The binder covers a patch of β-sheet on a bacterial OsmC-like protein, formed by neighbouring strands in the C-terminal half of the sequence shown. The patch mixes aromatic, small and charged side chains. The binder is a nanobody of 112 residues, and both chains are numbered sequentially, with no antibody numbering scheme. All structures and effects on binding described here are inferred by computation, and none has been observed in an experiment.

Target sequence: MKPLPHVYPAAASLSASGAVQMQASELPDIEIASPREFDGPGDRWSPETLLAGALASCFLLTFKAIARASKLEWQSVYCAVDATLDRSDGATRFTAFRTRVRLSVPATSDRALCERVLQKSERGCLIANSLNGERTLEMEIVAG

Starting nanobody: EVQLVESGGGLVQAGGSLRLSCVASGITLRYRILAWYRQPPGNERDWVATITSGGTDYADSVKGRFTVSRDNAKNTLYLQMNSLEPEDTATYYCWDALLFIWGQGTLVTVSS

Computed backbone of the complex, before any changes:
């Protein structure tokens, strides 16, 4: 890892007749619109789904690193995040993040190790650690 | 209401082939992360294969014999199973990674 701090620039533009265009250096551009709950088209990424996706992908990348460091062999892993937008203390904000993970491992795998790796992955997610709100982790581990 | 419905299971001789289907309603399968699992009698559901927009991946026990694909026009996920072995006997399930939901399953029996 290069020394901290790290800076990750991103930019967006919007014209009166267009959709939000989001970019970061050397990445494919992404078109953004409001979700259906805010009268958007619901057919592309929104700030809300980008937040949930950032949390889900952060979990998986953290898991990959921790699993390697713990010498945990695995077959497949999936992560879904529900980010809840609600009214709290007079403001509309994200109040809760429910992470569901399904991990498939070889039949000989140590279940306690799998649980520790998944728990560390949730606690170690840099994106989630930068957010306020309640965090829960639901894990499904299958050995076969 | 979202439903996944598997079909195409049955009895087959070792060395034979089957193609399983998973038809979705209430969601569009285009771009989704989907998986096949199988549950041998008396066992947990084992991961078999994953399909994403970026490609496919397979459990070691089925690599080279099974192929996962999707037909977006028919809103259907497929599992082509070739060179079947008695150890492939199981109920096969499709699964959606966004919603964490299962189909009802389809039984495959491979006789020796």
């Amino acid at each position: 890892m290069k020394p901290l701090p790290h800076v990750y620039p991103a930019a967006a533009s919007l014209s009166a007749s267009g959709a939000v265009q989001m970019q970061a250096s050397e990445l494919p551009d992404i078109e953004i619109a409001s979700p259906r709950e805010f009268d958007g088209p619901g057919d592309r990424w929104s700030p809300e789904t980008l937040l949930a996706g950032a949390l889900a992908s952060c979990f998986l990348l953290t898991f990959k690193a921790i699993a390697r460091a713990s010498k945990l062999e695995w077959q497949s892993v999936y992560c879904a995040v529900d980010a809840t937008l609600d009214r709290s203390d007079g403001a509309t904000r994200f109040t809760a993040f429910r992470t569901r993970v399904r991990l498939s491992v070889p039949a000989t795998s140590d279940r306690a190790l799998c649980e520790r790796v998944l728990q560390k992955s949730e606690r170690g997610c840099l994106i989630a650690n930068s957010l306020n709100g309640e965090r829960t982790l639901e894990m499904e581990i299958v050995a076969g | 209401e979202v439903q996944l419905v598997e079909s195409g299971g049955g009895l087959v001789q070792a060395g034979g082939s089957l193609r399983l289907s998973c038809v979705a309603s209430g969601i569009t399968l285009r771009y989704r992360i989907l998986a096949w699992y199988r549950q041998p009698p008396g066992n947990e559901r084992d991961w078999v294969a994953t399909i994403t927009s970026g490609g496919t991946d397979y459990a070691d026990s089925v690599k080279g014999r099974f192929t996962v694909s999707r037909d977006n026009a028919k809103n259907t996920l497929y599992l082509q199973m070739n060179s079947l072995e008695p150890e492939d006997t199981a109920t096969y399930y499709c699964w959606d990674a966004l919603l964490f939901i299962w189909g009802q399953g389809t039984l495959v029996t491979v006789s020796s």

In the starting model, the binder's Ile33, Thr50, Trp95 and Ala97 gather around the target's Tyr78. The binder's Trp47 hydrogen-bonds to that tyrosine and lies against the target's Gln75 and Ser76. The target's Arg102 meets binder residues Tyr37, Trp95, Phe100 and Trp102. Some numbers occur on both sides: Arg100 and Arg102 always belong to the target, while Phe100 and Trp102 belong to the binder. Each step changes one binder residue in the best design so far and is compared with that design.

The first step is G54L, in CDR2, where the glycine has no consistent contact with the target. Predicted binding is essentially unchanged. The leucine finds no lasting partner either, so its added hydrophobic surface probably has nothing to bury against. The starting design stays in place.

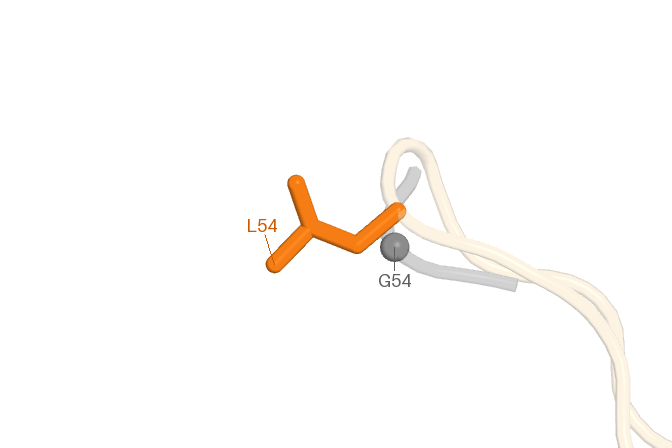
G54L, with no target residue near enough to draw; in the close-ups the old side chain is gray, the new one orange and target residues blue. These views use one predicted model apiece and draw its polar contacts as dashes; a bond that most other predictions lack is treated as absent in the text.

Next comes F100E, in CDR3. The phenylalanine rests on the target's Ala80, Arg100, Val101, Arg102 and Glu140. Predicted binding is sharply reduced, and the change is dropped. The model cannot place this variant on the target with confidence. Glutamate might seem a natural partner for two arginines, but it gives up a broad, flat ring and could bring negative charge close to Glu140.

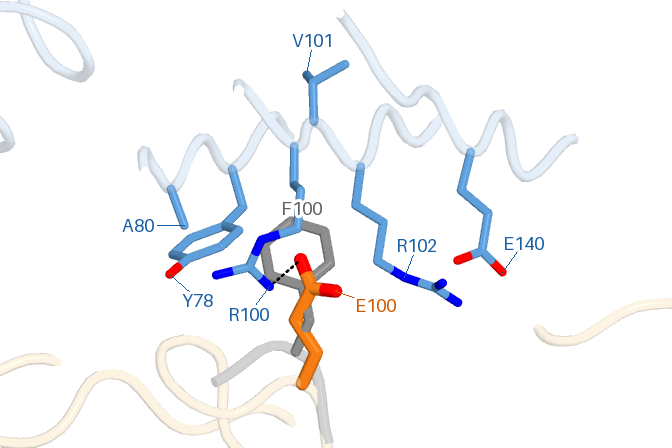
F100E beside the target's Tyr78, Ala80, Arg100, Val101, Arg102 and Glu140.

L98I alters a CDR3 leucine that only grazes the target's Ala80 and Arg100. The result is reduced predicted binding, so leucine stays. Ile98 makes a backbone hydrogen bond to the target's Arg100, and the contacts therefore do not explain the loss. Isoleucine branches right next to the backbone, which may suit the shape of this loop less well.

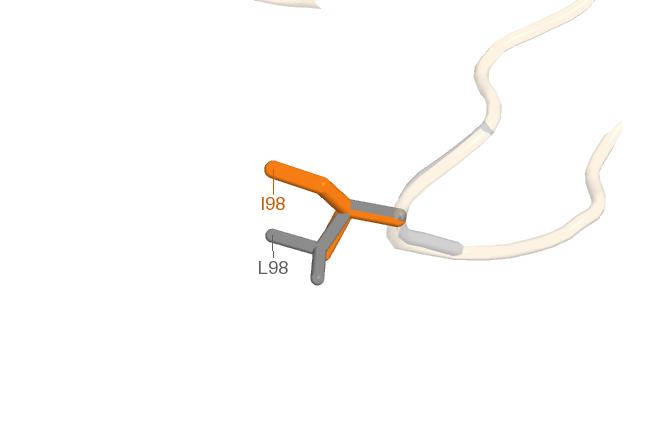
L98I, with no target residue close enough to be shown.

In A97R, the residue replaced is a CDR3 alanine sitting against the target's Tyr78. Predicted binding is greatly reduced, and no reliable arrangement of the complex emerges. Alanine, which is retained, offers just a methyl group. A long, charged arginine probably cannot fit among the binder residues already surrounding the tyrosine.

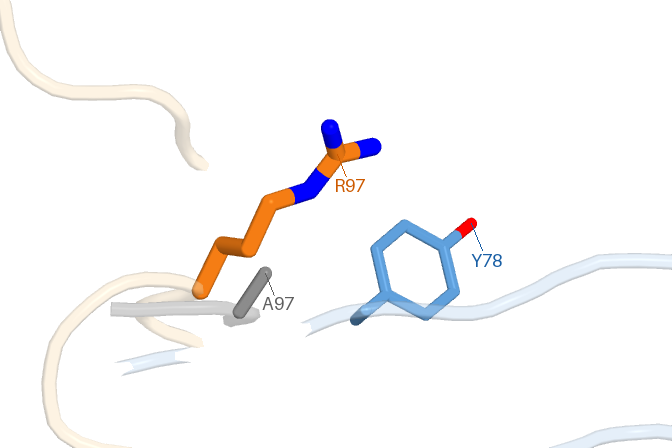
A97R next to the target's Tyr78.

F100P returns to the CDR3 phenylalanine that spans the target's Ala80, Arg100, Val101, Arg102 and Glu140. Here predicted binding is reduced by a wide margin, and the variant is set aside. Its position on the target is uncertain. Proline's small ring cannot reach across the same surface, and it also restricts the backbone of the loop.

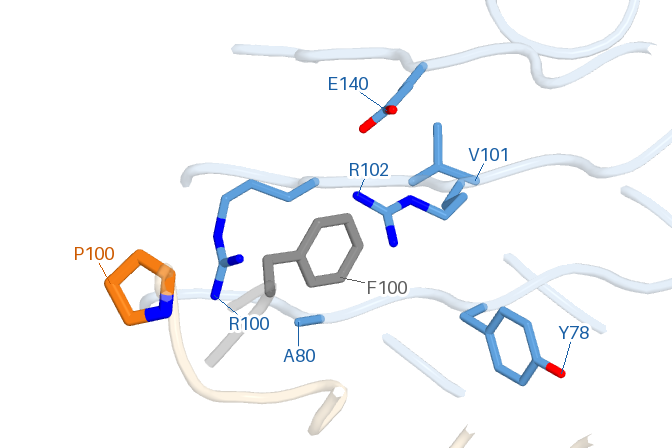
F100P with the target's Tyr78, Ala80, Arg100, Val101, Arg102 and Glu140.

T52N changes a CDR2 threonine that has no regular partner on the target. Predicted binding is improved, and this becomes the best design so far. Asn52 has no regular partner either, so direct contacts do not account for the gain. An effect on the conformation of CDR2 is possible, since asparagine is often comfortable in turns.

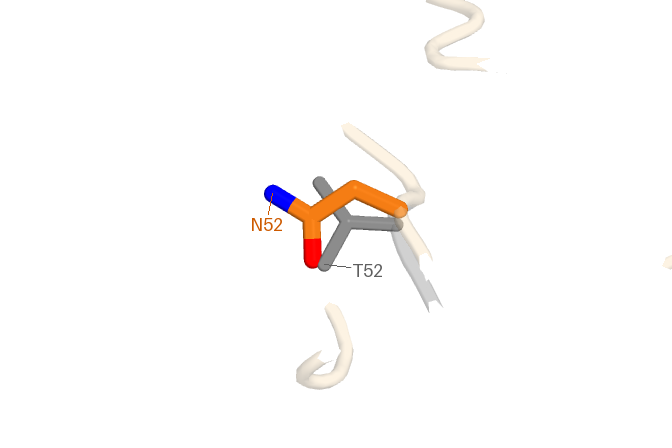
T52N, with no target residue within drawing range.

With Asn52 carried forward, the next change is L98P. In the current model, the backbone of this CDR3 leucine hydrogen-bonds to the target's Arg100. The step leaves predicted binding much reduced and is discarded. No dependable binding geometry is found. Proline lacks a backbone NH and permits few backbone angles, either of which could disturb the way the loop meets the sheet.

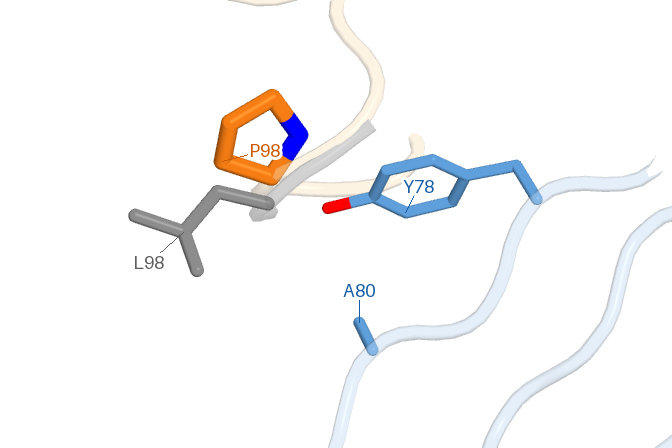
L98P near the target's Tyr78 and Ala80.

I33F moves to CDR1, where the isoleucine leans on the target's Tyr78. Predicted binding is strongly reduced, so isoleucine is kept. The model no longer settles on a convincing complex. Two aromatic rings can pack well together, but only with enough room and a suitable angle, and the larger, rigid phenylalanine may have neither here.

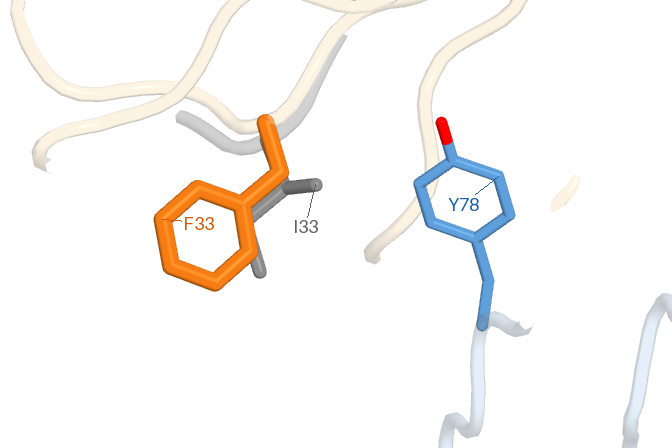
I33F alongside the target's Tyr78.

L98A revisits the CDR3 leucine whose backbone bonds to the target's Arg100. Predicted binding is heavily reduced, and the change is not adopted. Ala98 still makes that hydrogen bond, so the bond alone is not enough. Since isoleucine, proline and alanine all fare worse, leucine's particular size and shape may help support CDR3, although its contacts with the target do not show how.

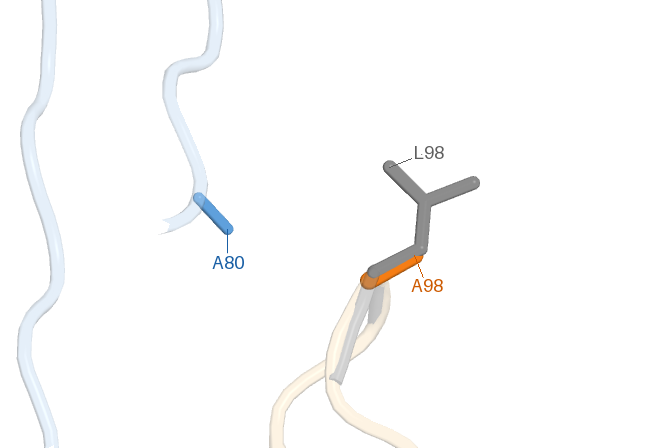
L98A and the target's Ala80.

F100Y adds a hydroxyl to the CDR3 ring lying over the target's Ala80, Arg100, Val101, Arg102 and Glu140. Predicted binding is severely reduced, and Phe100 remains. The variant cannot be positioned with any assurance, leaving no trustworthy contacts to explain the result. One possibility is that the hydroxyl at the ring's tip points where it has no room or no partner. Being aromatic is evidently not sufficient at this position.

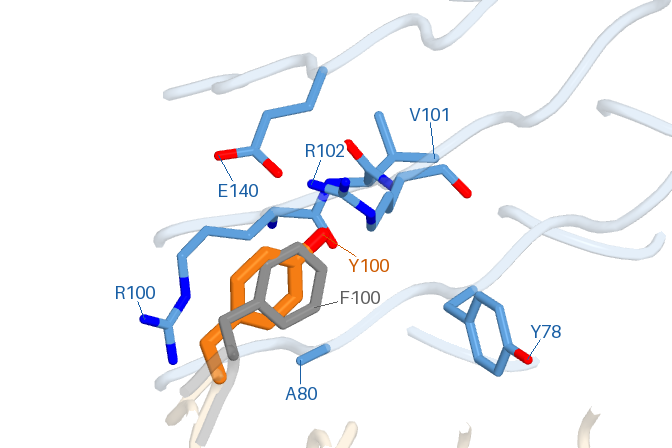
F100Y among the target's Tyr78, Ala80, Arg100, Val101, Arg102 and Glu140.

A97N replaces the CDR3 alanine that touches the target's Tyr78. The outcome is a large reduction in predicted binding, and alanine stays. The placement of the nanobody becomes doubtful. Asparagine is much shorter than arginine, yet both are larger and more polar than alanine, which suggests a tight spot poorly suited to polar groups.

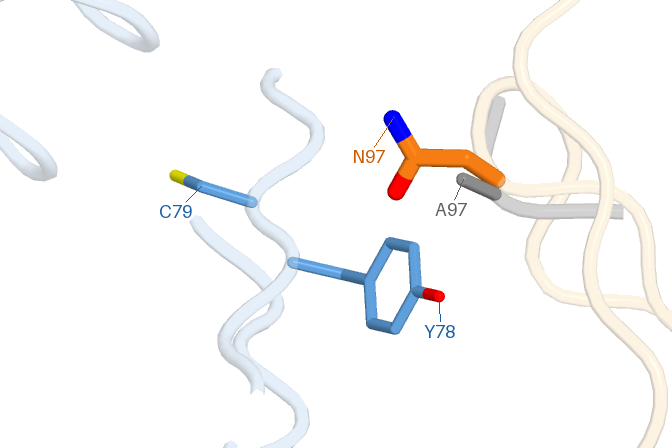
A97N by the target's Tyr78 and Cys79.

The following step is F100W, again at the CDR3 phenylalanine covering the target's Ala80, Arg100, Val101, Arg102 and Glu140. Predicted binding is improved, and Trp100 joins Asn52 in the best design so far. The tryptophan keeps all of those contacts, reaches the target's Tyr78 and hydrogen-bonds to Glu140. Its indole offers a wider face and an NH able to donate to a carboxylate, a likely source of the gain. Meanwhile, the binder's Ala97 loses contact with Tyr78 and its Leu99 loses a backbone hydrogen bond to Arg100, so the loop appears to resettle around the larger ring.

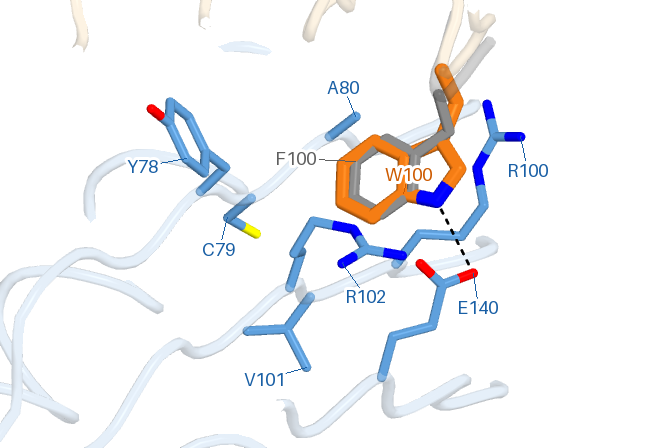
F100W against the target's Tyr78, Cys79, Ala80, Arg100, Val101, Arg102 and Glu140.

W100L then replaces that tryptophan, which touches the target's Tyr78, Ala80, Arg100, Val101, Arg102 and Glu140 and hydrogen-bonds to the glutamate. Predicted binding is steeply reduced, and Trp100 is retained. The model yields no credible placement for the variant. Leucine is hydrophobic, but it lacks both the flat area and the hydrogen-bond donor that probably make indole useful here.

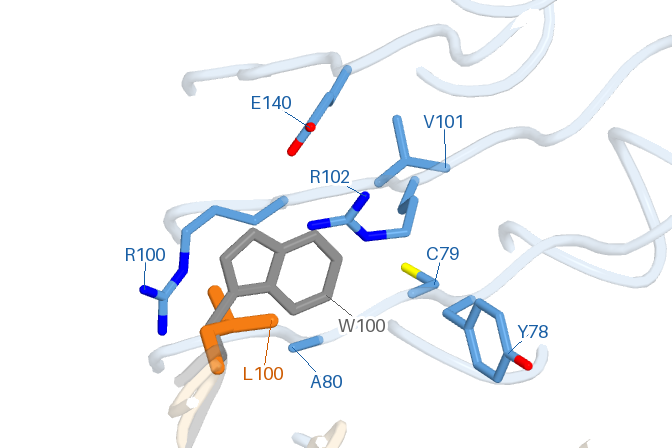
W100L with the target's Tyr78, Cys79, Ala80, Arg100, Val101, Arg102 and Glu140.

T50G removes a CDR2 side chain from a residue that both presses on the target's Tyr78 and hydrogen-bonds to it. With this change predicted binding is improved, and the best design so far now carries Gly50, Asn52 and Trp100. Gly50 hardly reaches the tyrosine, but the binder's Ala35 now comes into contact with it. The vacated space may let Tyr78 sit deeper in the nanobody's surface, a fit that could be worth more than the lost hydrogen bond.

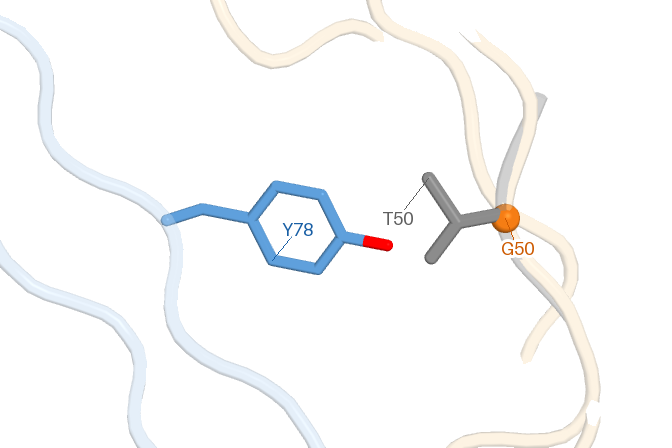
T50G beside the target's Tyr78.

W100L is now tried in the Gly50 background. Here the CDR3 tryptophan covers the target's Tyr78, Cys79, Ala80, Arg100, Val101, Arg102 and Glu140, still hydrogen-bonded to the glutamate. Predicted binding is again greatly reduced, so tryptophan stays. Leu100 touches only the target's Arg100, and the binder's Ala97 returns to Tyr78. That regained contact seems small compensation for the surface the indole covered.

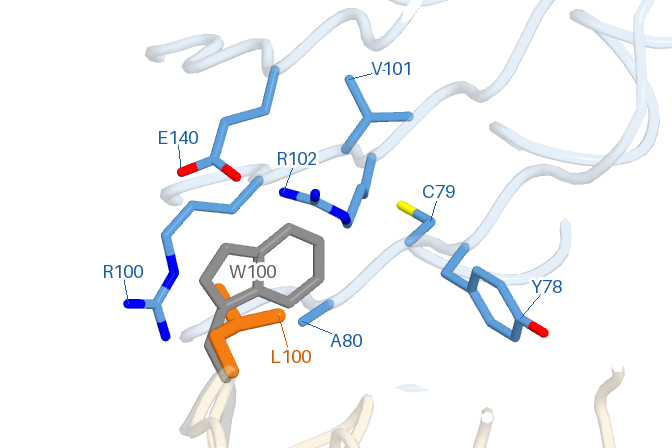
W100L in the Gly50 design, with the target's Tyr78, Cys79, Ala80, Arg100, Val101, Arg102 and Glu140.

W95Y changes the tryptophan at the base of CDR3, which lies against both Tyr78 and Arg102 of the target. Predicted binding is reduced substantially, and the change is rejected. Tyr95 keeps the contact with Arg102 but misses Tyr78, which the binder's Ala97 now touches. The binder's Trp100 also loses its packing and hydrogen bond with the target's Glu140. The double ring at position 95 probably both bridges the two target residues and helps position Trp100.

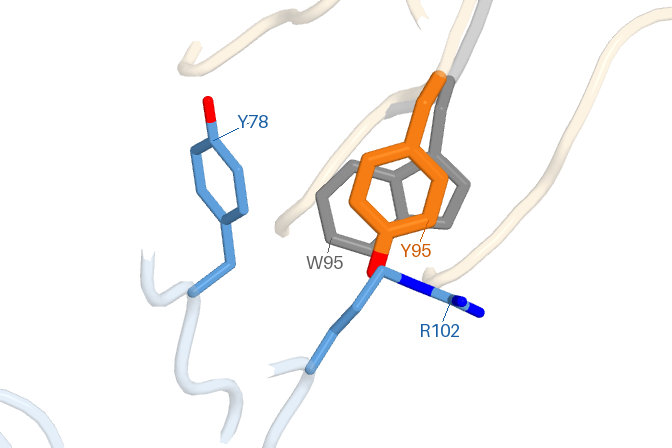
W95Y with the target's Tyr78 and Arg102.

G50M puts a side chain on the CDR2 glycine, which just brushes the target's Tyr78. This time predicted binding is reduced, and glycine is kept. Met50 packs against the tyrosine, but the binder's Ala35 no longer does. Threonine and methionine both touch Tyr78 and both fare worse than glycine, supporting the idea that a side chain here keeps the tyrosine from settling in.

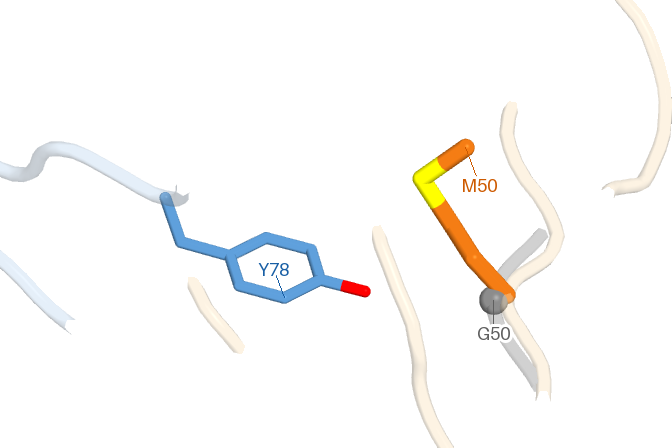
G50M next to the target's Tyr78.

W95D places an acid at the CDR3 position where tryptophan spans the target's Tyr78 and Arg102. Predicted binding is sharply reduced, and Trp95 remains. Asp95 forms a salt bridge with Arg102, and the binder's Leu98 gains a backbone hydrogen bond to the target's Arg100. However, position 95 no longer touches Tyr78, and the binder's Trp100 loses its contact with Ala80 and its hydrogen bond to Glu140. As with tyrosine, a smaller side chain seems to unsettle Trp100, and the charge pair does not make up for it.

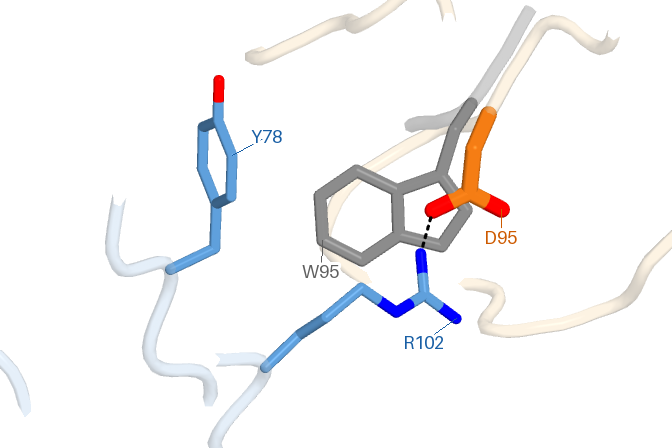
W95D with the target's Tyr78 and Arg102.

The best design overall combines T50G, T52N and F100W. Its predicted binding is greatly improved over the start, and its interface is modelled with confidence.

Final nanobody: EVQLVESGGGLVQAGGSLRLSCVASGITLRYRILAWYRQPPGNERDWVAGINSGGTDYADSVKGRFTVSRDNAKNTLYLQMNSLEPEDTATYYCWDALLWIWGQGTLVTVSS

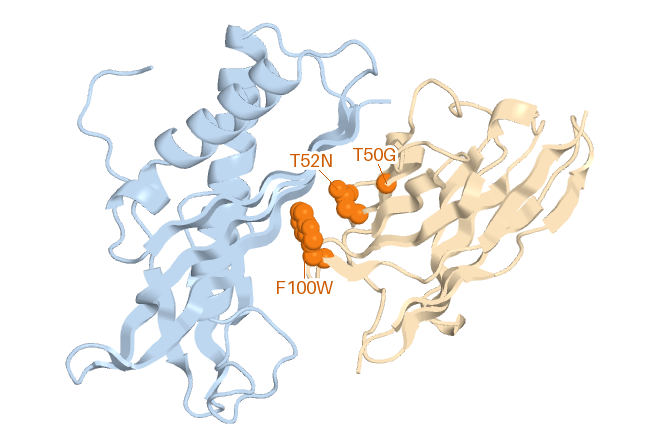
The whole final complex, with the target in pale blue, the binder in pale orange and the side chains that differ from the start as orange spheres.

On this target, the predictions favor a binder that makes room for Tyr78 and lays large aromatic rings across the sheet beside it. Binder residues Ile33, Ala35, Trp47, Trp95 and Trp100 surround that tyrosine, while Tyr37, Trp95, Trp100 and Trp102 meet the target's Arg102. Positions 35, 37, 47 and 102 of the binder are never varied, so their preferences remain unknown.

Among the side chains tried, tryptophan is favored at binder position 95, where it touches both Tyr78 and Arg102, and at position 100, where it covers the sheet and hydrogen-bonds to Glu140. Glycine is favored at 50, alanine at 97 and isoleucine at 33. Leucine at 98 and asparagine at 52 are also preferred, for reasons the contacts leave open, while leucine at 54 makes no appreciable difference. The predictions argue against extra bulk at 33, 50 or 97, proline at 98 or 100, and trading either of the two CDR3 tryptophans for a smaller residue, even an aromatic one or an acid aimed at the target's arginines.